Student: I want to learn what makes a binder better against one target, a bacterial glutathione peroxidase, an enzyme that reduces peroxides. The binder is a nanobody, and both chains are numbered sequentially along the sequence shown.
Target sequence: MSIYEIIVQKQDGTDQSMSDFQGQVLLVVNTAPGCGLAPQYKELQELYDIYKDKGFVVLDFPCNQFLNQAPGSDEEINQTCSLTYGTSFPRFAKIEVNGAGASPLYRYLKKEKSTLLGGRIEWNFTKFLVDRQGRVVKRYLPTTSPLKLKEDIELYLEK
Starting binder sequence: QVQLVESGGGSVQPGGSLRLSCVVSGYTIIKLSTGWFRQVPGKGLEWVSGIYSIDSDTYYADSVKGRFTISQDNAKNTVYLQMNSLKPEDTAMYYCAALFLDERRAEMKEYWGKGTQVTVSS
Where do the two meet?

Tutor: Everything here, structures and outcomes alike, is computed; no effect has been tested at the bench. In the starting model, all three CDR loops of the binder touch the target. The binder's I30, L32 and I54 sit against a greasy patch formed by the target's L67 and W123. Its D55 and D57 form salt bridges with the target's R120, which Y59 also hydrogen-bonds. Y52 lies across the target's F66, L117 and R120 and bonds to the backbone of E122. In CDR3, L101 meets the target's W123, E103 bonds to G36, Q69 and W123, and M108 rests on L141 and P142.

Student: Start with CDR1. Does L to I at position 32 favor or disfavor binding to the target?

Tutor: It is predicted to disfavor binding, by a plain margin, so the starting design remains the best design so far. The binder's L32 packs against the target's W123. For I32 the model settles on no reliable placement, so there are no new contacts to read. Both side chains are greasy and equal in size, so only the difference in branching is left as a possible reason.

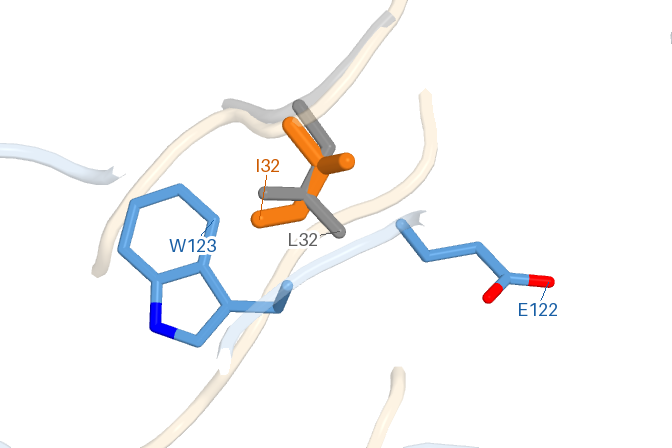
L to I at position 32 of the binder, with the old side chain in gray, the new one in orange and the target's E122 and W123 in blue. Only one of the repeated predictions is pictured each time, with dashes for its possible hydrogen bonds; the description keeps to bonds found in a majority of the models.

Student: Keep that substitution and add I to R at position 54, in CDR2. Is the double mutant a gain, a loss or neutral?

Tutor: A loss, and a large one by prediction; the best design so far is unchanged. The binder's I54 packs on the target's L67 and W123, and neither new residue gets a dependable pose. L to I at 32 alone is predicted to be less harmful than this pair, so the arginine probably adds damage of its own. A likely reason is that a charged side chain suits a greasy patch poorly.

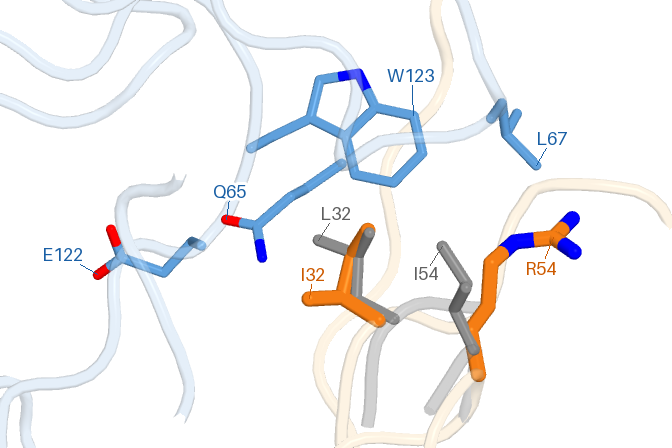
L to I at position 32 and I to R at position 54 of the binder, near the target's Q65, L67, E122 and W123.

Student: Back to the starting design, then. Would Y to Q at position 52, also in CDR2, make the binder better?

Tutor: Probably not; it looks much worse in the predictions, and the best design so far stands. The binder's Y52 packs on the target's F66, L117 and R120, and its side chain bonds to the backbone of E122. Q52 has no trustworthy placement. Glutamine is polar and can still hydrogen-bond, but it has no aromatic ring, which may be what the site misses.

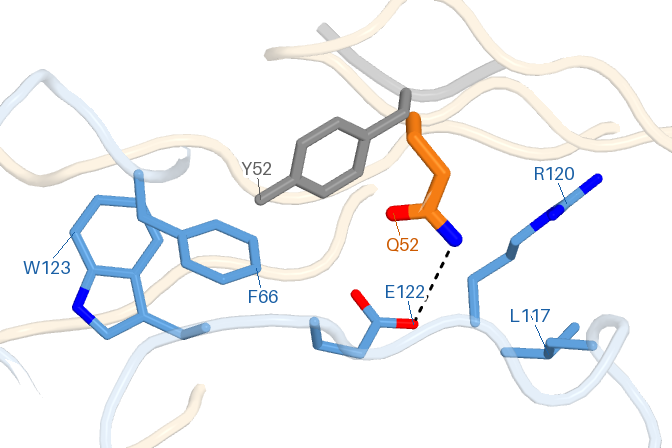
Y to Q at position 52 of the binder, near the target's F66, L117, R120, E122 and W123.

Student: What if the ring stays? My colleague thinks the Y to F mutant at position 52 binds more poorly than the best design so far. Is that true?

Tutor: Yes, the predictions side with your colleague, though the drop is plain rather than large. The binder's F52 still packs on the target's R120, but the contacts with F66 and L117 and the bond to the E122 backbone are gone. Phenylalanine has no hydroxyl, which probably explains the missing bond. Nearby, the binder's W47 and I54 pick up contacts with L117 and F66, while S33 and M108 each drop one. The starting design carries on.

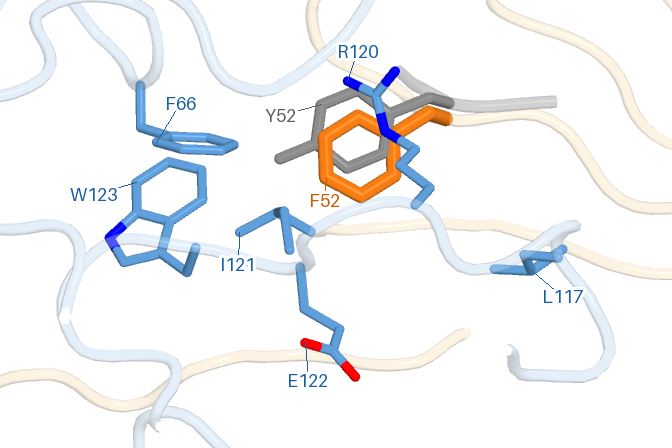
Y to F at position 52 of the binder, near the target's F66, L117, R120, I121, E122 and W123.

Student: And Y to T at position 52? What is its impact on binding strength?

Tutor: Predicted binding strength decreases sharply, so the best design so far keeps its tyrosine. T52 gets no confident position in the model. Threonine keeps a hydroxyl but is small and has no ring. Set beside the other two substitutions here, this suggests that the ring matters most and that the hydroxyl cannot stand in for it.

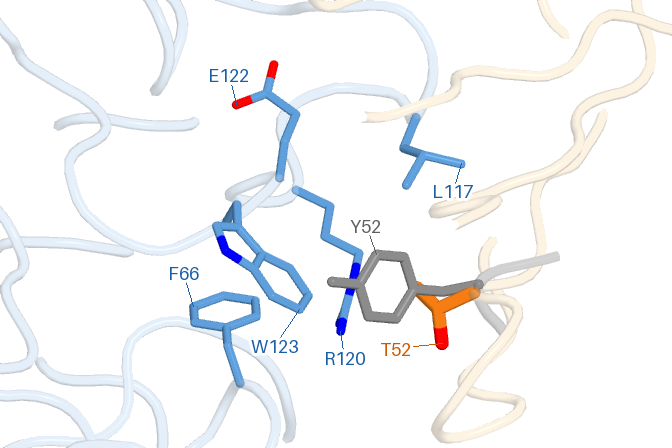
Y to T at position 52 of the binder, near the target's F66, L117, R120, E122 and W123.

Student: Now two changes in CDR3: A to I at position 106 and E to D at position 110. If this mutant were built, would it beat the best design so far?

Tutor: Probably not; it is expected to fall far short, and the starting design stays in place. Both residues only graze the target, with the binder's A106 near L37 and T143 and E110 near L116. Neither replacement is placed reliably. Such light contacts don't explain so large a drop, and because the two came together, the blame can't be assigned.

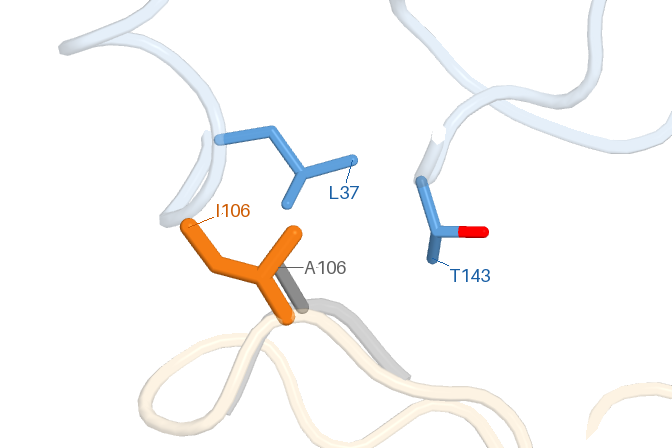
A to I at position 106 of the binder, from the mutant that also has E to D at position 110, near the target's L37 and T143.

Student: Another pair: Y to F at position 59, in CDR2, with E to Q at position 103, in CDR3. Does it favor binding?

Tutor: No, it is predicted to disfavor binding strongly, and nothing is carried forward. The binder's Y59 packs on the target's L117 and R120 and hydrogen-bonds to R120. Its E103 bonds to the backbone of G36 and to Q69 and W123. The model gives neither new side chain a sure position. One substitution removes a hydroxyl and the other a negative charge, and either loss could matter; this pair can't say which.

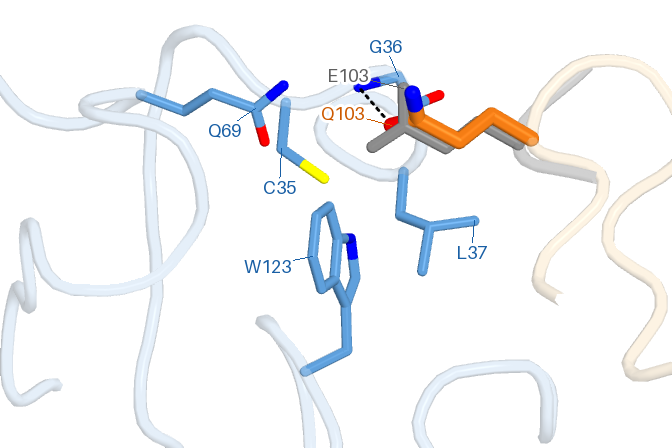
E to Q at position 103 of the binder, from the mutant that also has Y to F at position 59, near the target's C35, G36, L37, Q69 and W123.

Student: Take L to Y at position 99, early in CDR3. Gain, loss or neutral?

Tutor: A loss, of plain size by prediction, so L99 stays. The binder's L99 only brushes the target's L116, and the larger, aromatic Y99 finds no lasting contact at all. Elsewhere, the binder's S33 loses its contact with L117. The extra bulk seems to earn nothing here, though the contacts explain the drop only in part.

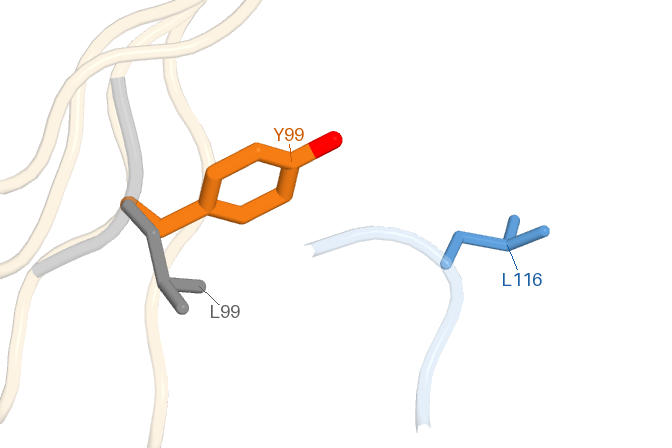
L to Y at position 99 of the binder, near the target's L116.

Student: Would D to N at position 55, in CDR2, make the binder better?

Tutor: Probably not; it looks far worse in the model, and the best design so far keeps its aspartate. The binder's D55 forms a salt bridge with the target's R120. Asparagine is nearly the same size but uncharged, so it can't form that bridge, and N55 has no well-defined pose. The lost charge is the likely reason.

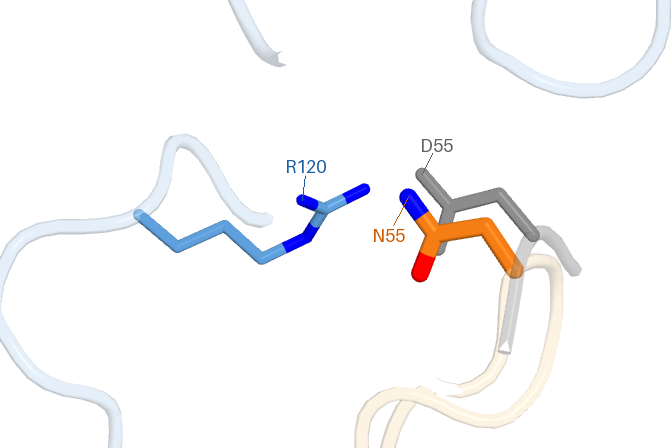
D to N at position 55 of the binder, near the target's R120.

Student: My colleague expects E to T at position 103 to bind more poorly than the best design so far. Do you agree?

Tutor: Yes, and the predicted drop is large, so E103 remains. This time the position is changed alone. The binder's E103 bonds to the target's G36 backbone, Q69 and W123, and T103 isn't placed with any confidence. Threonine is shorter and uncharged, so it probably can't cover the same set of partners. That marks E103 as important, without settling how the earlier pair divides its loss.

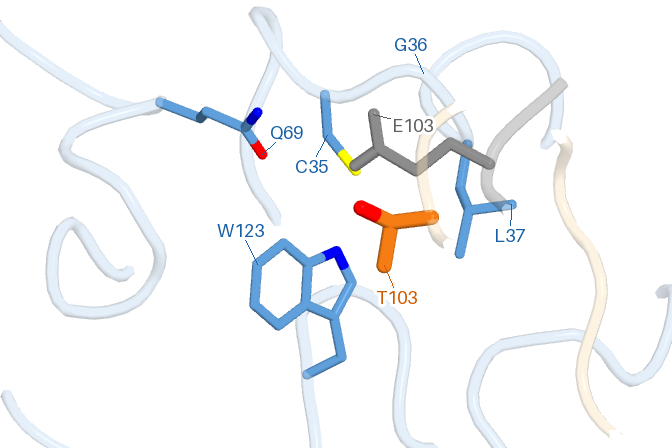
E to T at position 103 of the binder, near the target's C35, G36, L37, Q69 and W123.

Student: Back in CDR1, what does I to L at position 30 do to binding strength?

Tutor: It is predicted to fall a long way, and the best design so far is still the starting one. The binder's I30 packs on the target's L67 and W123, while L30 gets no reliable pose. The two side chains are equally greasy and equal in size, so the contacts don't explain why the drop is so large. Perhaps the spot is sensitive to shape.

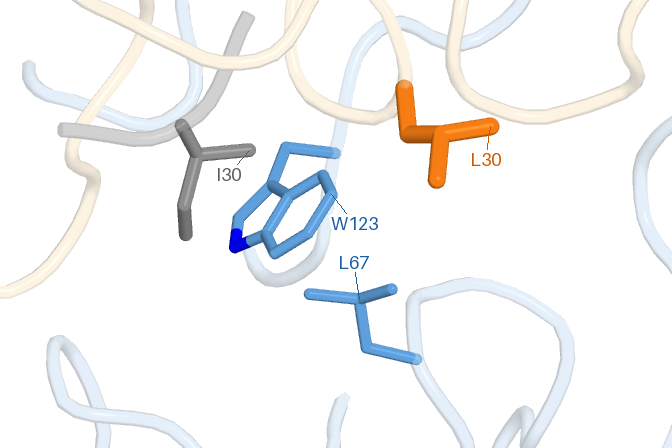
I to L at position 30 of the binder, laid onto the earlier design's pose, near the target's L67 and W123.

Student: The same swap, I to L, at position 51 in CDR2. If built, would it beat the best design so far?

Tutor: Probably not; the model puts it plainly behind, so I51 stays. The binder's I51 just grazes the target's L117, and L51 has no steady contact. The more telling change is at a distance, where the binder's E103 loses its bond to the G36 backbone. The effect may therefore be indirect, but that is a tentative reading.

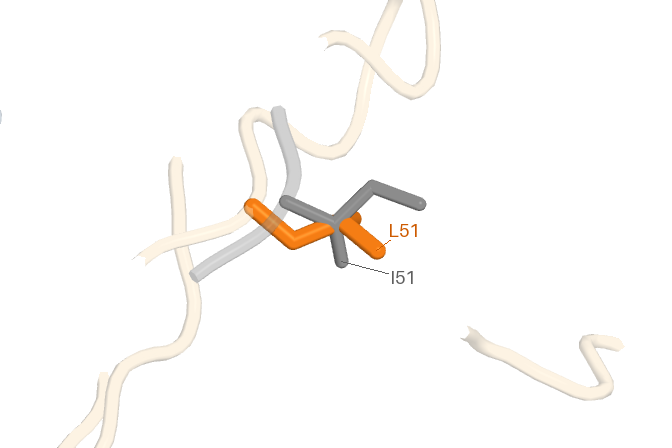
I to L at position 51 of the binder, with no target residue close enough to be drawn.

Student: Return to position 99, now with L to K. Does it favor or disfavor binding?

Tutor: It is predicted to favor binding, by a plain margin, and K99 enters the best design so far. Where the binder's L99 only skims the target's L116, K99 forms a salt bridge with E122. A positive charge facing a negative one is the likely reason, and the uncharged tyrosine tried here offers no such pairing. The model does give up two contacts, S33 with L117 and Y59's packing on R120.

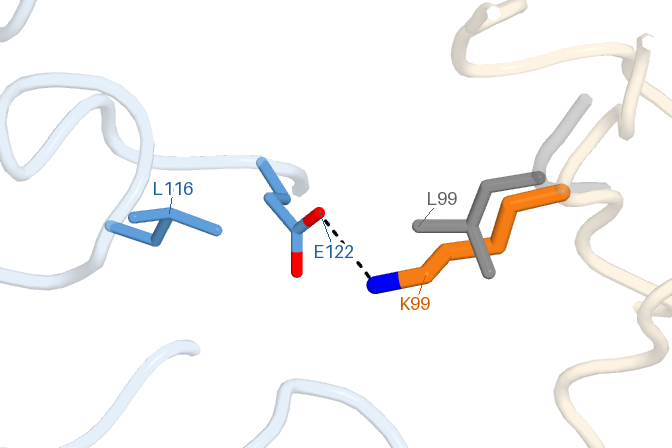
L to K at position 99 of the binder, near the target's L116 and E122.

Student: With K99 in place, I'd revisit Y to F at position 52. Gain, loss or neutral?

Tutor: Neutral, by prediction, so the tyrosine is kept. In the K99 design, the binder's Y52 is modelled packing on the target's R120, with no bond to the E122 backbone listed. F52 keeps the R120 contact and adds one with E122, while the binder's Y59 loses touch with G118. With no bond at stake in this model, dropping the hydroxyl may simply cost less than it did before.

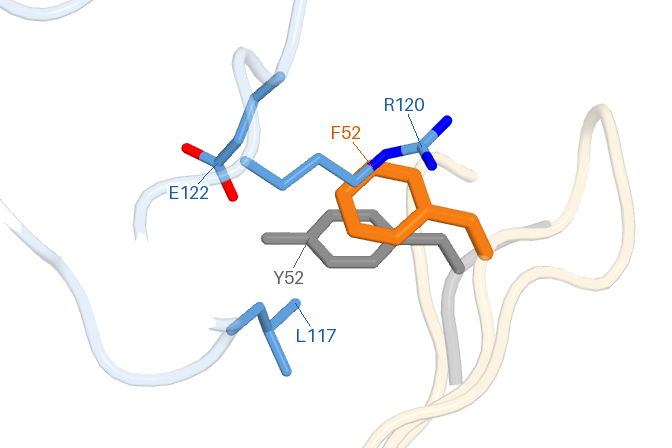
Y to F at position 52 of the binder in the K99 design, near the target's L117, R120 and E122.

Student: Would L to I at position 101, in CDR3, make the binder better?

Tutor: Probably, yes; the predicted improvement is plain, and I101 joins K99 in the best design so far. The binder's L101 packs on the target's W123. I101 keeps that contact and reaches T143 as well, while the binder's Y59 packs on R120 again. The side chain stays greasy and the same size, so the wider contact is the likeliest reason.

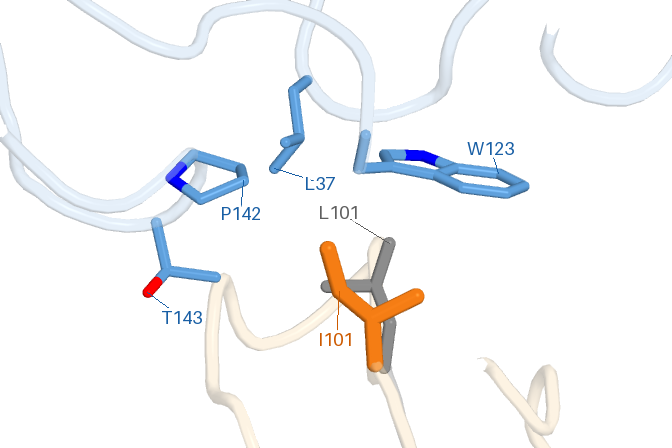
L to I at position 101 of the binder, near the target's L37, W123, P142 and T143.

Student: My colleague says D to E at position 57, in CDR2, makes the binder bind more poorly than the best design so far. Is that right?

Tutor: No, binding is predicted to be comparable, and D57 is kept. The salt bridge to the target's R120 survives with the longer E57, and the binder's Y59 gains a bond to the backbone of L117. Both residues carry the negative charge, which is probably what counts, and the added bond brings no visible benefit.

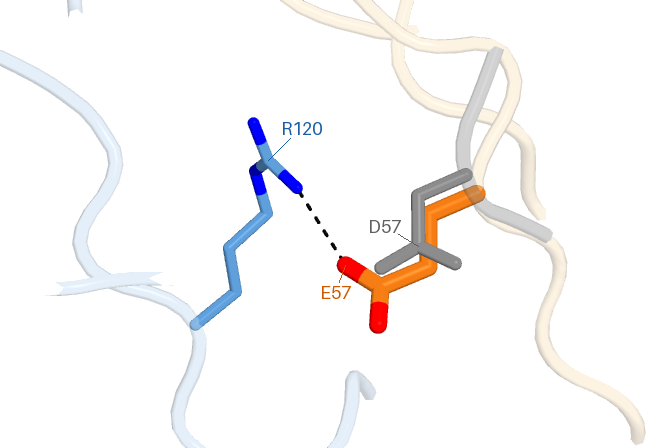
D to E at position 57 of the binder, near the target's R120.

Student: Then a charge reversal in CDR3, E to K at position 107. What is its impact?

Tutor: Predicted binding strength is essentially unaffected, so E107 stays. The binder's E107 only grazes the target's T143, and K107 does the same. Even a reversed charge seems to matter little where there is no charged partner in contact.

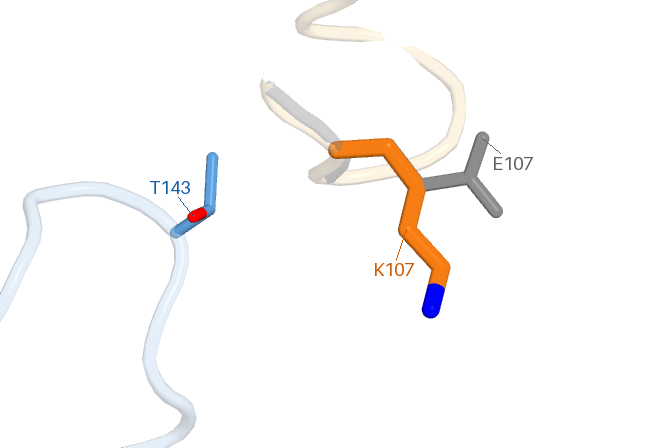
E to K at position 107 of the binder, near the target's T143.

Student: Last, L to I at position 32 again, now paired with I to L at position 54. If built, would this mutant beat the best design so far?

Tutor: Most likely, yes; it is predicted to be plainly better, and both substitutions are carried forward. The binder's I32 lightly touches the target's E122 and W123. L54 holds on to L67 and W123 but gives up F66. The binder's E103 gains packing on C35 and loses it on W123, and Y52 no longer packs on E122. These mixed changes don't clearly explain the result. I32 alone looked worse in the starting design, but the background differs now, so neither substitution can take the credit.

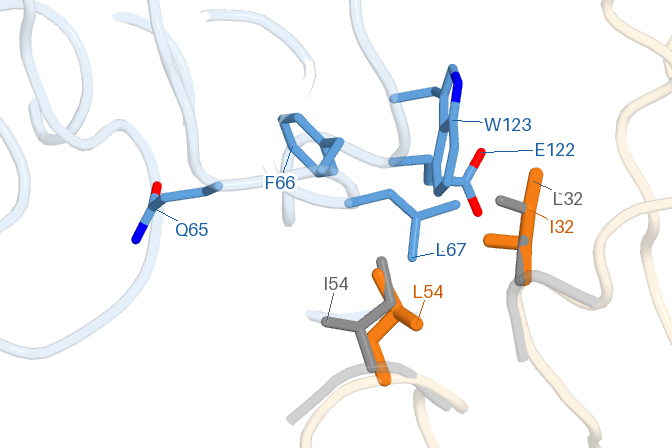
L to I at position 32 and I to L at position 54 of the binder, near the target's Q65, F66, L67, E122 and W123.

Student: So which design ends up as the overall best?

Tutor: This last one, carrying I32, L54, K99 and I101, and predicted to be far better than the start.
Final binder sequence: QVQLVESGGGSVQPGGSLRLSCVVSGYTIIKISTGWFRQVPGKGLEWVSGIYSLDSDTYYADSVKGRFTISQDNAKNTVYLQMNSLKPEDTAMYYCAAKFIDERRAEMKEYWGKGTQVTVSS

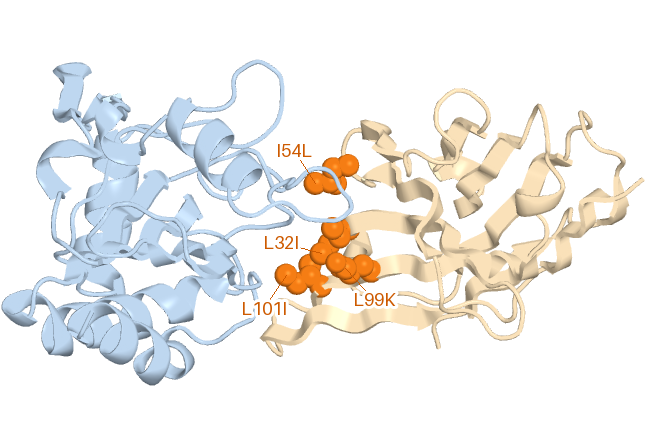
The whole final complex, with the target in pale blue, the binder in pale orange and the side chains that differ from the start as orange spheres.

Student: What does this target want from a binder, then?

Tutor: The predictions favor matching charges around two neighboring target residues. R120 wants negative partners: keep an acid at 55, where asparagine looks far worse, and at 57, where aspartate and glutamate look equal. E122 wants a positive partner, which lysine at 99 supplies and leucine or tyrosine does not.

The target's L67 and W123 want greasy side chains at binder positions 30, 54 and 101. Shape seems to count there: isoleucine is favored over leucine at 30 and at 101. At 54, leucine appears in the best design, though only alongside I32, and arginine is best avoided, with the caution that it was also tried only with I32. Position 32 depends on its surroundings, so it deserves no fixed rule.

Position 52 wants an aromatic ring. Tyrosine is the safe choice, phenylalanine ranges from worse to equal depending on the background, and glutamine and threonine look far worse. Glutamate at 103 is worth protecting for its bonds to G36, Q69 and W123; threonine fails there, and glutamine is doubtful because it was tried only with a change at 59. Tyrosine at 59 is sensibly kept for its contact with R120, with the same doubt.

Finally, a light contact doesn't make a position free to change. Position 107 tolerates a reversed charge, yet leucine at 51 looks worse, and so does the joint change at 106 and 110.